Researcher: A tyrosine on a helix of the target catches my eye, because side chains from several parts of the binder converge on it. The target is a DUF4325 domain-containing protein from Bacteria, possibly shown as just one domain, and the binder is a nanobody.

Target sequence: MSYTIDLELYRTKGAKIFTGRDRGREVRIACKIDSVAEQYDKIDIIIPSDLFSINPSFFEELFINVVKKYKEDKFYEKFNFMNKGEYPYEKPLKEAIKRILRENTALD

Starting nanobody: QVQLVETGGGLVQPGGSLRLSCTASGFSSSSVFMTWYRQAPGKQRELVAVIIVRDDSANYTDSVRGRFTISRDNTKNMVYLQMNSLKPEDTAVYYCNVPPTDSWGQGTQVTVSS

Predicted structure:
Amino acid sequence: MSYTIDLELYRTKGAKIFTGRDRGREVRIACKIDSVAEQYDKIDIIIPSDLFSINPSFFEELFINVVKKYKEDKFYEKFNFMNKGEYPYEKPLKEAIKRILRENTALD
Amino acid sequence: QVQLVETGGGLVQPGGSLRLSCTASGFSSSSVFMTWYRQAPGKQRELVAVIIVRDDSANYTDSVRGRFTISRDNTKNMVYLQMNSLKPEDTAVYYCNVPPTDSWGQGTQVTVSS
């Protein structure tokens, strides 16, 4: 059983970019991704068409808790990305995951 | 504490209309999103519509796009859901939610039946 998070629902009118740590945090809280990830085995993330960019800092804040909890391999097993457009979201996503895991393994 | 009160539900025939209202009181922080969810019997609560406070951009799930309109009144801390062309599938308890709150109101029942 899967749950769908459609990022289009959190995009302002006319916006072609997902960017900013504050926006990533706001979307994380609003879409309830952290609790949904505990309830469902699979989470489908829909990437809208017509995007110009998704910044790594947006993904970092959106996924920070689930990436810390599940680590990279389990994160990709749990989260399926469905790209409606052509934007190559994978590069900024990989960068975001790397940033989260670098912080997570740093000495406290 | 933030309190959420949903009103405006009722029994309507298919093709009918209802206007739901949500009053949010006891504010503690600025919200970026205001949302409507619904929960049908035996199903999990699902997101229906989102309004973005900064510019009133409104977004909808596919099942309601074109039929439902989310709006808000800046001066009264109210959010609304205008529901047109109602279908039996829209039968549910409707809840508003104003992140970051994790509490829910009682909701308002919408029943679409001939």

That tyrosine is target Y10. What surrounds it?

Modeller: Nanobody F33 in CDR1, L47 and V50 near CDR2, and I52 within CDR2 all lie against it. F33 also reaches target E26, V27 and A30. Further along, nanobody N59 hydrogen-bonds to the backbone of target L9 and R11, while P99 in CDR3 rests on target A30. Everything here, structures and outcomes alike, is computed rather than measured. Numbering simply runs along each chain, so it may differ from antibody schemes.

Researcher: The first candidate is N59G + P99A, one edit in CDR2 and one in CDR3. How does it compare with the starting nanobody?

Modeller: It underperforms in silico by a wide margin, so the start remains the working design. N59 held the backbone of target L9 and R11 and packed against L9; P99 covered target A30. Neither replacement is placed reliably. Glycine has no side chain to make N59's hydrogen bonds, which probably hurts, but the pair can't tell us how much each edit costs.

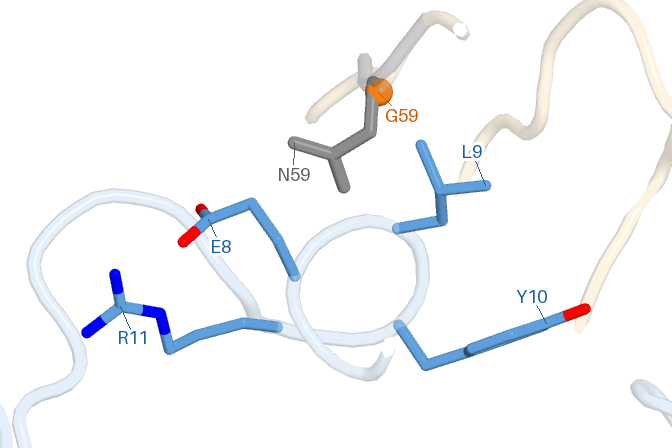
Close-up of N59G laid onto the earlier design's pose, with the old side chain in gray, the new residue in orange and target E8, L9, Y10 and R11 in blue. In every panel, a dashed line is a polar contact in that particular model; only those that persist from model to model count as bonds in the text.

Researcher: Next is D55L, in CDR2. D55 sits against target T12. What does leucine do there?

Modeller: Predicted affinity is lower, and the working design is unchanged. L55 still touches target T12, but its neighbors suffer: I52 and S57 both let go of T12, and S57 loses its hydrogen bond to the backbone of target K13. A new salt bridge between nanobody R54 and target E26 doesn't make up for this. Losing an acidic group near the basic R11 and K13 may be part of the cost.

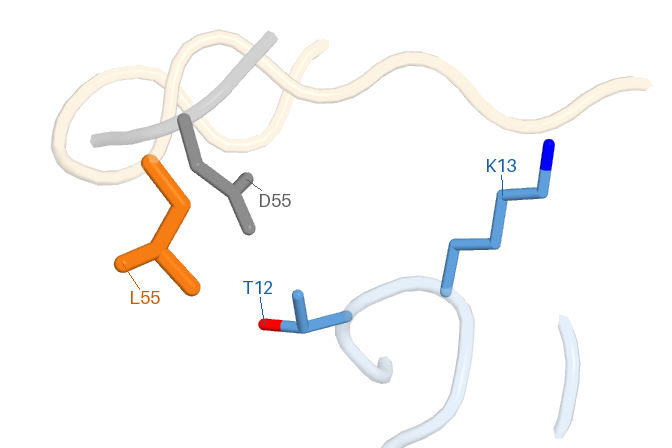
Close-up of D55L beside target T12 and K13.

Researcher: Now F33H + N59S, against the same working design. F33 is one of the residues on Y10. How does the pair fare?

Modeller: The modelled interface deteriorates badly, and the candidate is dropped. F33 had filled a space among target Y10, E26, V27 and A30, and N59 had bound the backbone of L9 and R11. The model settles on no dependable position for H33 or S59. Histidine is more polar than phenylalanine, a likely handicap on this largely greasy patch, though the serine could share the blame.

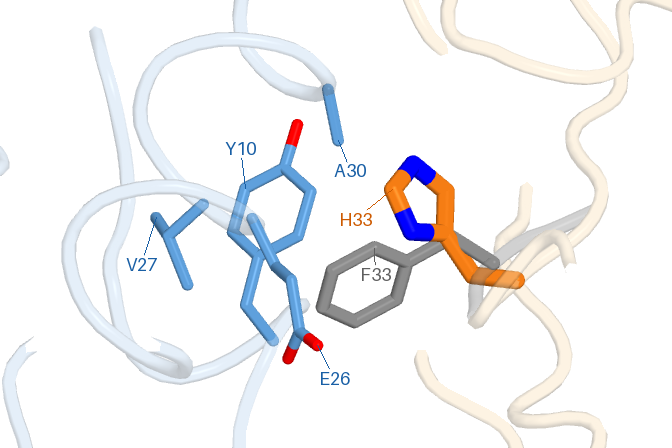
Close-up of F33H laid onto the earlier design's pose, near target Y10, E26, V27 and A30.

Researcher: What about F33W + D55N, which keeps an aromatic ring at 33 and replaces the acid at 55 with its amide?

Modeller: Predicted affinity decreases sharply, leaving the working design where it was. The contacts of F33 with target Y10, E26, V27 and A30, and of D55 with T12, are no longer predicted with confidence. Tryptophan's extra bulk may not fit the space phenylalanine filled. With two edits made at once, that remains a suspicion.

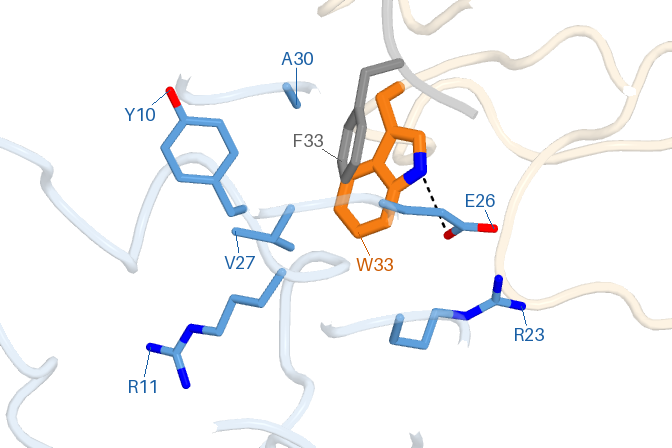
Close-up of F33W near target Y10, R11, R23, E26, V27 and A30.

Researcher: V32Y changes the CDR1 residue just before F33. In the working design, V32 touches only target E26. What happens?

Modeller: This candidate outperforms the working design in silico and replaces it. Y32 keeps the contact with target E26 and adds both packing and a hydrogen bond to target R23. The one loss is L47's contact with target L9. A side chain that is both aromatic and polar plausibly suits this charged stretch better than a small, purely greasy one.

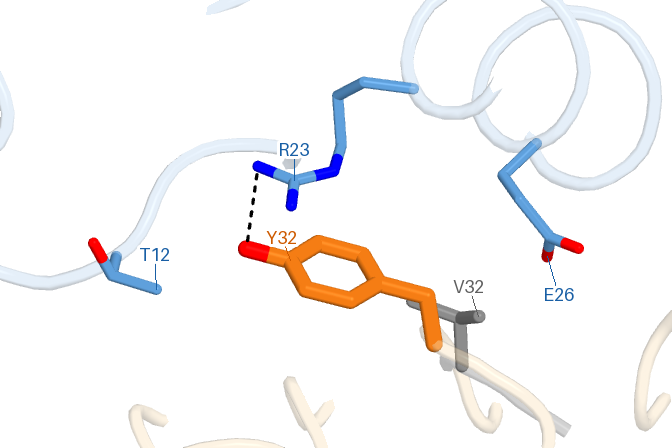
Close-up of V32Y near target T12, R23 and E26.

Researcher: With Y32 now in place, consider T35S + S57F. T35 is in CDR1, close to target A30, and S57 is in CDR2 against T12. Where does that pair land?

Modeller: It is predicted to be harmful, though not among the heaviest losses, and Y32 stays in an otherwise unaltered working design. F57 covers target T12 and K13, and D55 gains a hydrogen bond to T12. Against that, S35 gives up the slight contact T35 had with A30. That seems a small price, so the contacts don't really explain the result, and neither edit can be singled out.

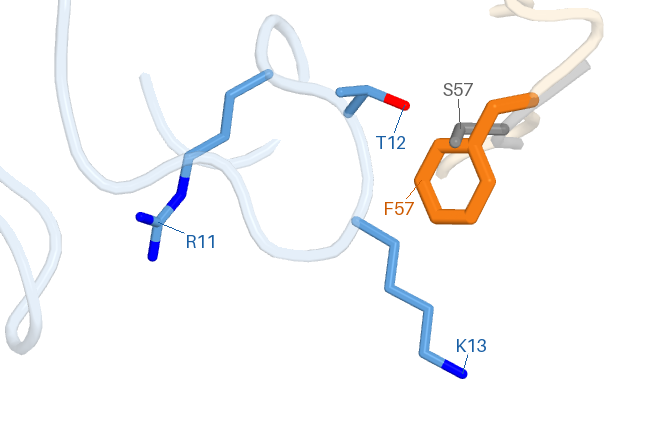
Close-up of S57F near target R11, T12 and K13.

Researcher: Y32P returns to the position that has just changed. How does proline compare with tyrosine?

Modeller: The modelled interface deteriorates, so tyrosine stays. P32 still lies against target E26 but loses the hydrogen bond and the packing with R23. There are gains nearby: F33 reaches R23, L47 recovers L9, and I52 touches Y10. They don't compensate. Proline's side chain cannot hydrogen-bond, which fits the loss at R23.

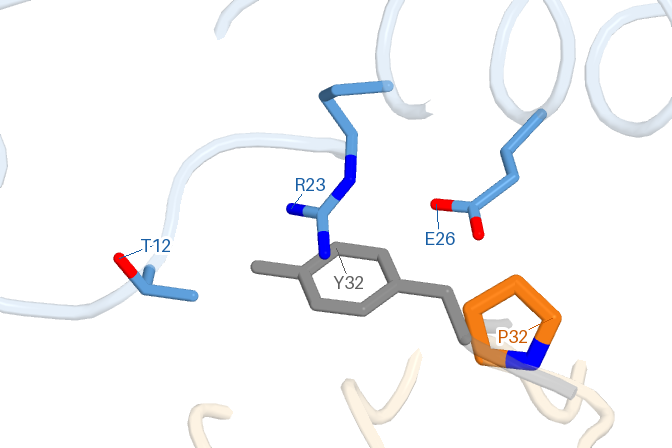
Close-up of Y32P near target T12, R23 and E26.

Researcher: I52Y + P100F puts two larger aromatic residues into the working design, one in CDR2 and one in CDR3. I52 currently rests on target R11 and T12. What is the prediction?

Modeller: Predicted affinity is far lower, and the candidate goes no further. Neither new ring gets a trustworthy placement, so I52's contacts with R11 and T12 are in doubt. P100 had only grazed target I29, leaving less to lose there. Size may be the trouble at 52, but P100F clouds that reading.

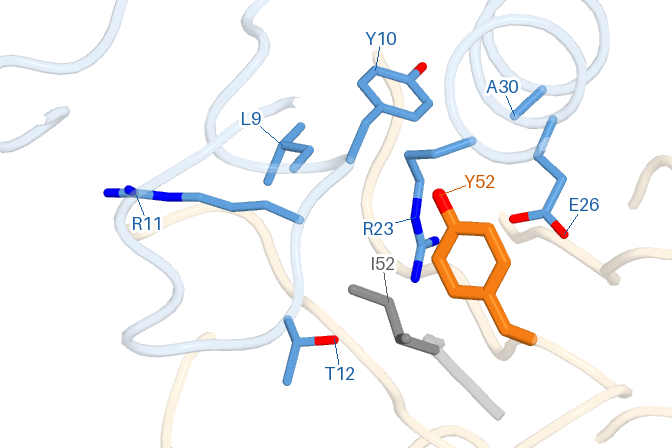
Close-up of I52Y near target L9, Y10, R11, T12, R23, E26 and A30.

Researcher: The same tyrosine appears in I52Y + S57G, this time with a glycine at 57. Does the new partner change the picture?

Modeller: No, this one also underperforms by a large margin in silico, and I52 and S57 are retained. Both had touched target T12, and I52 also touched R11; neither replacement is modelled with confidence. Two different partners now accompany the same poor result for Y52. That strengthens the suspicion that tyrosine is too bulky here without proving it.

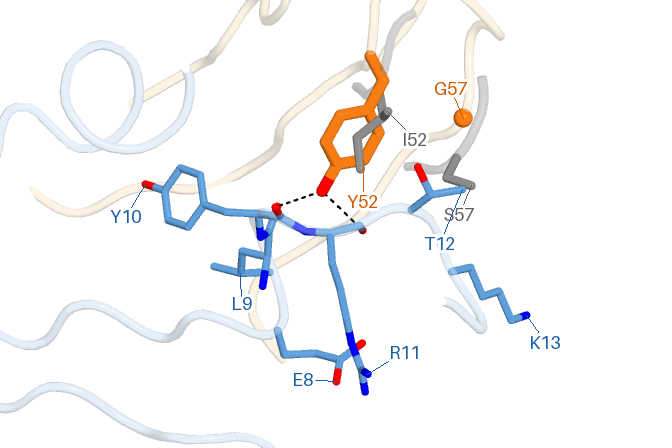
Close-up of I52Y + S57G near target E8, L9, Y10, R11, T12 and K13.

Researcher: I52S + D56G goes smaller at 52. D56, its CDR2 neighbor, has no lasting contact with the target. How does this candidate do?

Modeller: It is predicted to be very harmful, and the working design holds. S52 abandons target R11 and T12 for a faint touch on R23. Elsewhere, Y32 loses its packing on R23, and Y37 loses both its hydrogen bond to the backbone of A30 and its contact with target K32. R54 does gain a salt bridge with E26. Serine is small and polar, so it probably leaves isoleucine's place unfilled, but D56G may contribute.

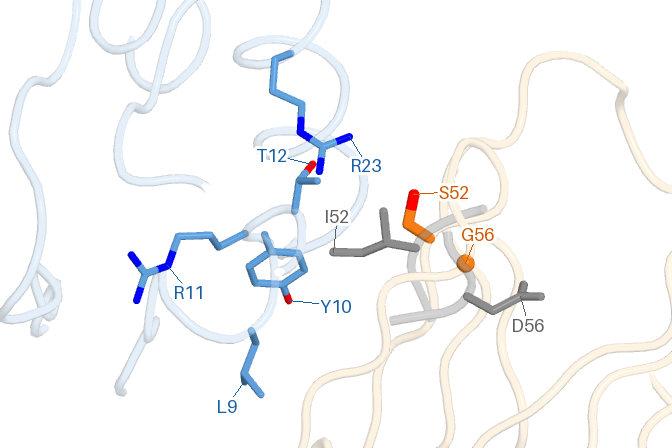
Close-up of I52S + D56G near target L9, Y10, R11, T12 and R23.

Researcher: Y32F + P99K pairs CDR1 with CDR3. Phenylalanine keeps tyrosine's ring but not its hydroxyl, and lysine brings a positive charge to 99. What follows?

Modeller: Predicted affinity drops steeply, so both original residues remain. Y32's links to target R23 and E26, and P99's contacts with I29 and A30, give way to side chains the model cannot place firmly. F32 cannot make tyrosine's side-chain hydrogen bond to R23, a plausible part of the loss. How much belongs to K99 is unknown.

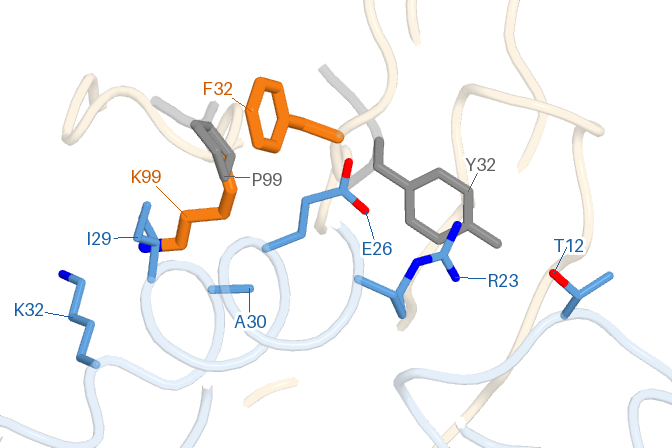
Close-up of Y32F + P99K near target R23, E26, I29, A30, K32 and T12.

Researcher: F33W now comes up alone, with D55 left intact. What does the single edit show?

Modeller: The candidate performs much worse than the working design in silico, so F33 stays. Tryptophan is thus predicted to be harmful here by itself, with no help from a change at 55. F33's contacts with target Y10, E26, V27 and A30 are again replaced by an uncertain placement. The larger ring system probably fits poorly in the space that phenylalanine occupies.

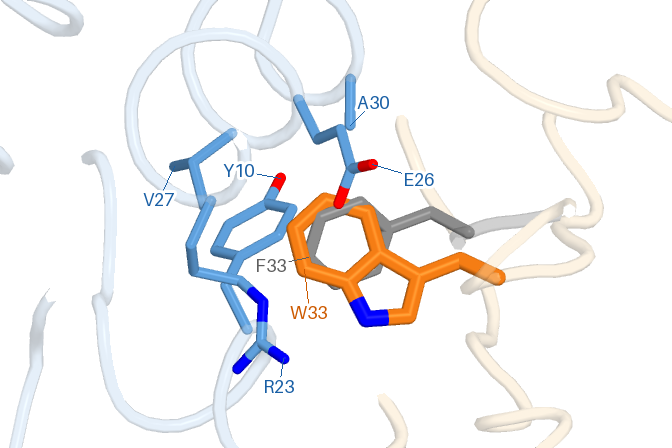
Close-up of F33W as a single edit near target Y10, E26, V27, A30 and R23.

Researcher: P99N + D102E changes two CDR3 positions. P99 rests on target I29 and A30, and D102 forms a salt bridge with target K32. How does the pair compare?

Modeller: The modelled interface improves, and both edits enter the working design. N99 keeps the contacts with I29 and A30 and adds hydrogen bonds to E26, to its side chain and to its backbone. E102, by contrast, has no lasting contact, so the salt bridge to K32 is gone. Asparagine's ability to hydrogen-bond, which proline's side chain lacks, is the likelier source of the gain, but the edits were not separated.

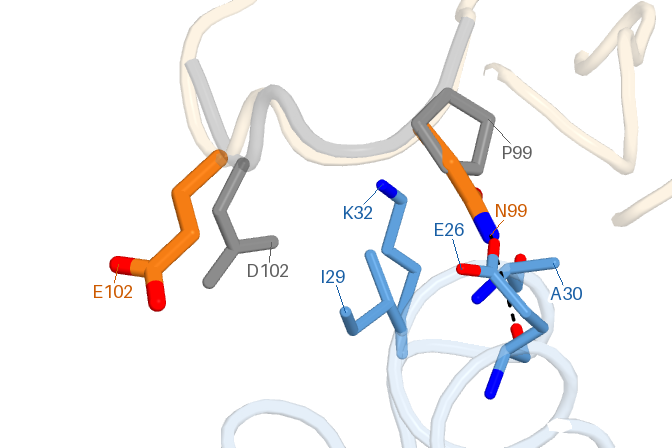
Close-up of P99N + D102E near target E26, I29, A30 and K32.

Researcher: Against that updated design, D55N + S57A alters two CDR2 residues that both touch target T12. What is the outcome?

Modeller: The pair is predicted to be strongly harmful and is not carried forward. Neither N55 nor A57 has a dependable placement, which leaves the contacts with T12 uncertain. D55N removes a negative charge near target R11 and K13, and that may matter, but S57A could be responsible for some or all of the drop.

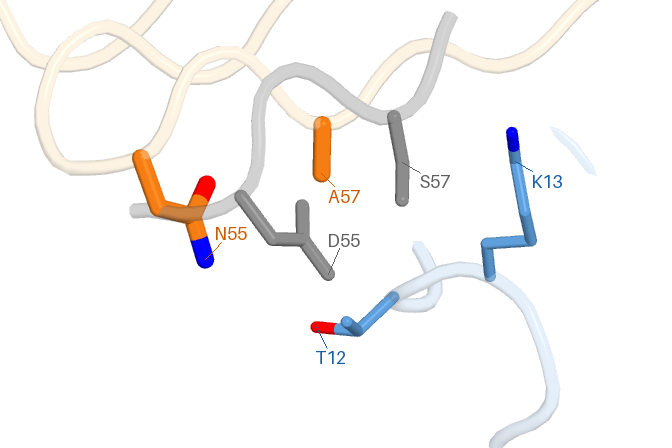
Close-up of D55N + S57A near target T12 and K13.

Researcher: I52S returns without a change at 56. In the present working design, I52 lies against target R11. How does serine do alone?

Modeller: Predicted affinity decreases greatly, and isoleucine is kept. The edit is damaging without D56G. S52 merely brushes target R23, Y32 loses both its hydrogen bond and its packing there, and D55 comes away from T12. Once more R54 gains a salt bridge with E26, and once more it isn't enough. Serine is likely too small and too polar to replace isoleucine.

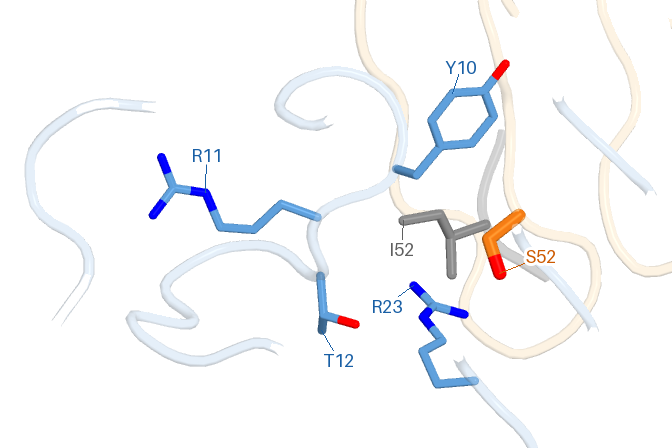
Close-up of I52S as a single edit near target Y10, R11, T12 and R23.

Researcher: F33N puts a smaller, polar side chain where the phenylalanine sits. What do the predictions say?

Modeller: It underperforms the working design heavily in silico, so F33 remains. The contacts with target Y10, E26, V27 and A30 are not replaced by any placement the model trusts. Asparagine lacks the greasy, aromatic surface that phenylalanine offers Y10, V27 and A30, which probably explains much of the loss.

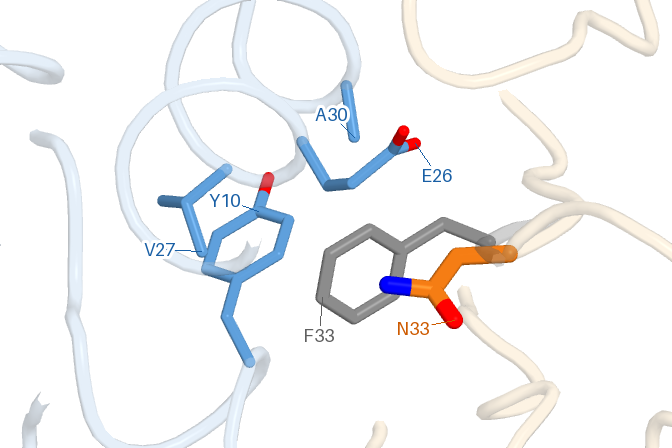
Close-up of F33N laid onto the earlier design's pose, near target Y10, E26, V27 and A30.

Researcher: And Y32K, a long, positively charged side chain between target R23 and E26?

Modeller: Predicted affinity is much lower, and Y32 is retained. K32 of the nanobody still lies against target E26 but loses both contacts with R23, and no salt bridge to E26 is predicted. I52 gains Y10, and S57 gains a hydrogen bond to the backbone of target K13, without rescuing the candidate. Placing a positive charge near R23 is probably unfavorable.

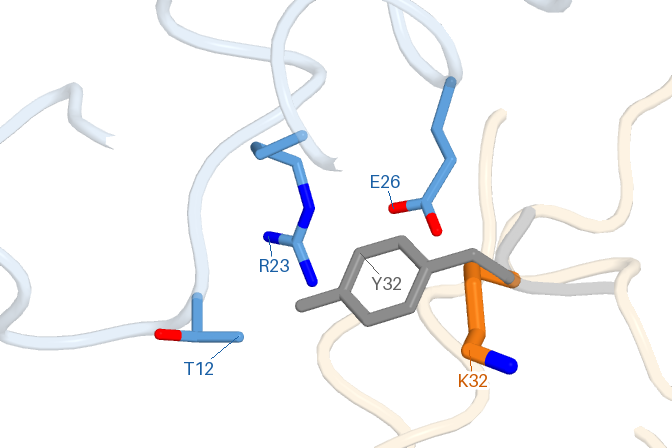
Close-up of Y32K near target T12, R23 and E26.

Researcher: Which design stands at the end, and how does it compare with the start?

Modeller: The one carrying V32Y + P99N + D102E. It is predicted to be far better than the starting nanobody, and its modelled interface is confident. Whether it truly binds is unknown.

Final nanobody: QVQLVETGGGLVQPGGSLRLSCTASGFSSSSYFMTWYRQAPGKQRELVAVIIVRDDSANYTDSVRGRFTISRDNTKNMVYLQMNSLKPEDTAVYYCNVNPTESWGQGTQVTVSS

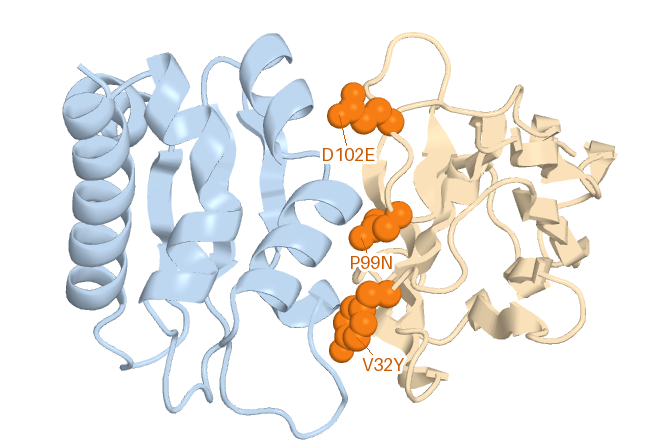
The whole final complex, with the target in pale blue, the nanobody in pale orange and the side chains that differ from the start as orange spheres.

Researcher: So what does this target want from a binder?

Modeller: The predictions favor phenylalanine at 33, against target Y10, E26, V27 and A30; tryptophan and asparagine each fail there alone. At 32 they favor tyrosine, which combines a ring with a hydrogen bond to R23. Valine, proline and lysine all do worse, and phenylalanine did poorly alongside P99K. At 52 they favor a mid-sized greasy residue: serine fails alone, and tyrosine fails in both pairings.

Researcher: And the rest of CDR2 and CDR3?

Modeller: Keeping the acid at 55 looks wise, since leucine is worse alone and asparagine appeared only in losing pairs. Keeping S57 and N59 is the cautious choice, as their replacements were never tested singly. At 99, asparagine is promising for its hydrogen bonds to E26, with the caveat that D102E came with it. L47, V50, Y37, Q44, N97 and W104 also touch the target but were never varied, so their best side chains remain open. What to avoid is bulk or polarity in place of F33, positive charge beside R23, and trading established contacts for a salt bridge from R54 to E26, which appeared only in candidates predicted to be worse.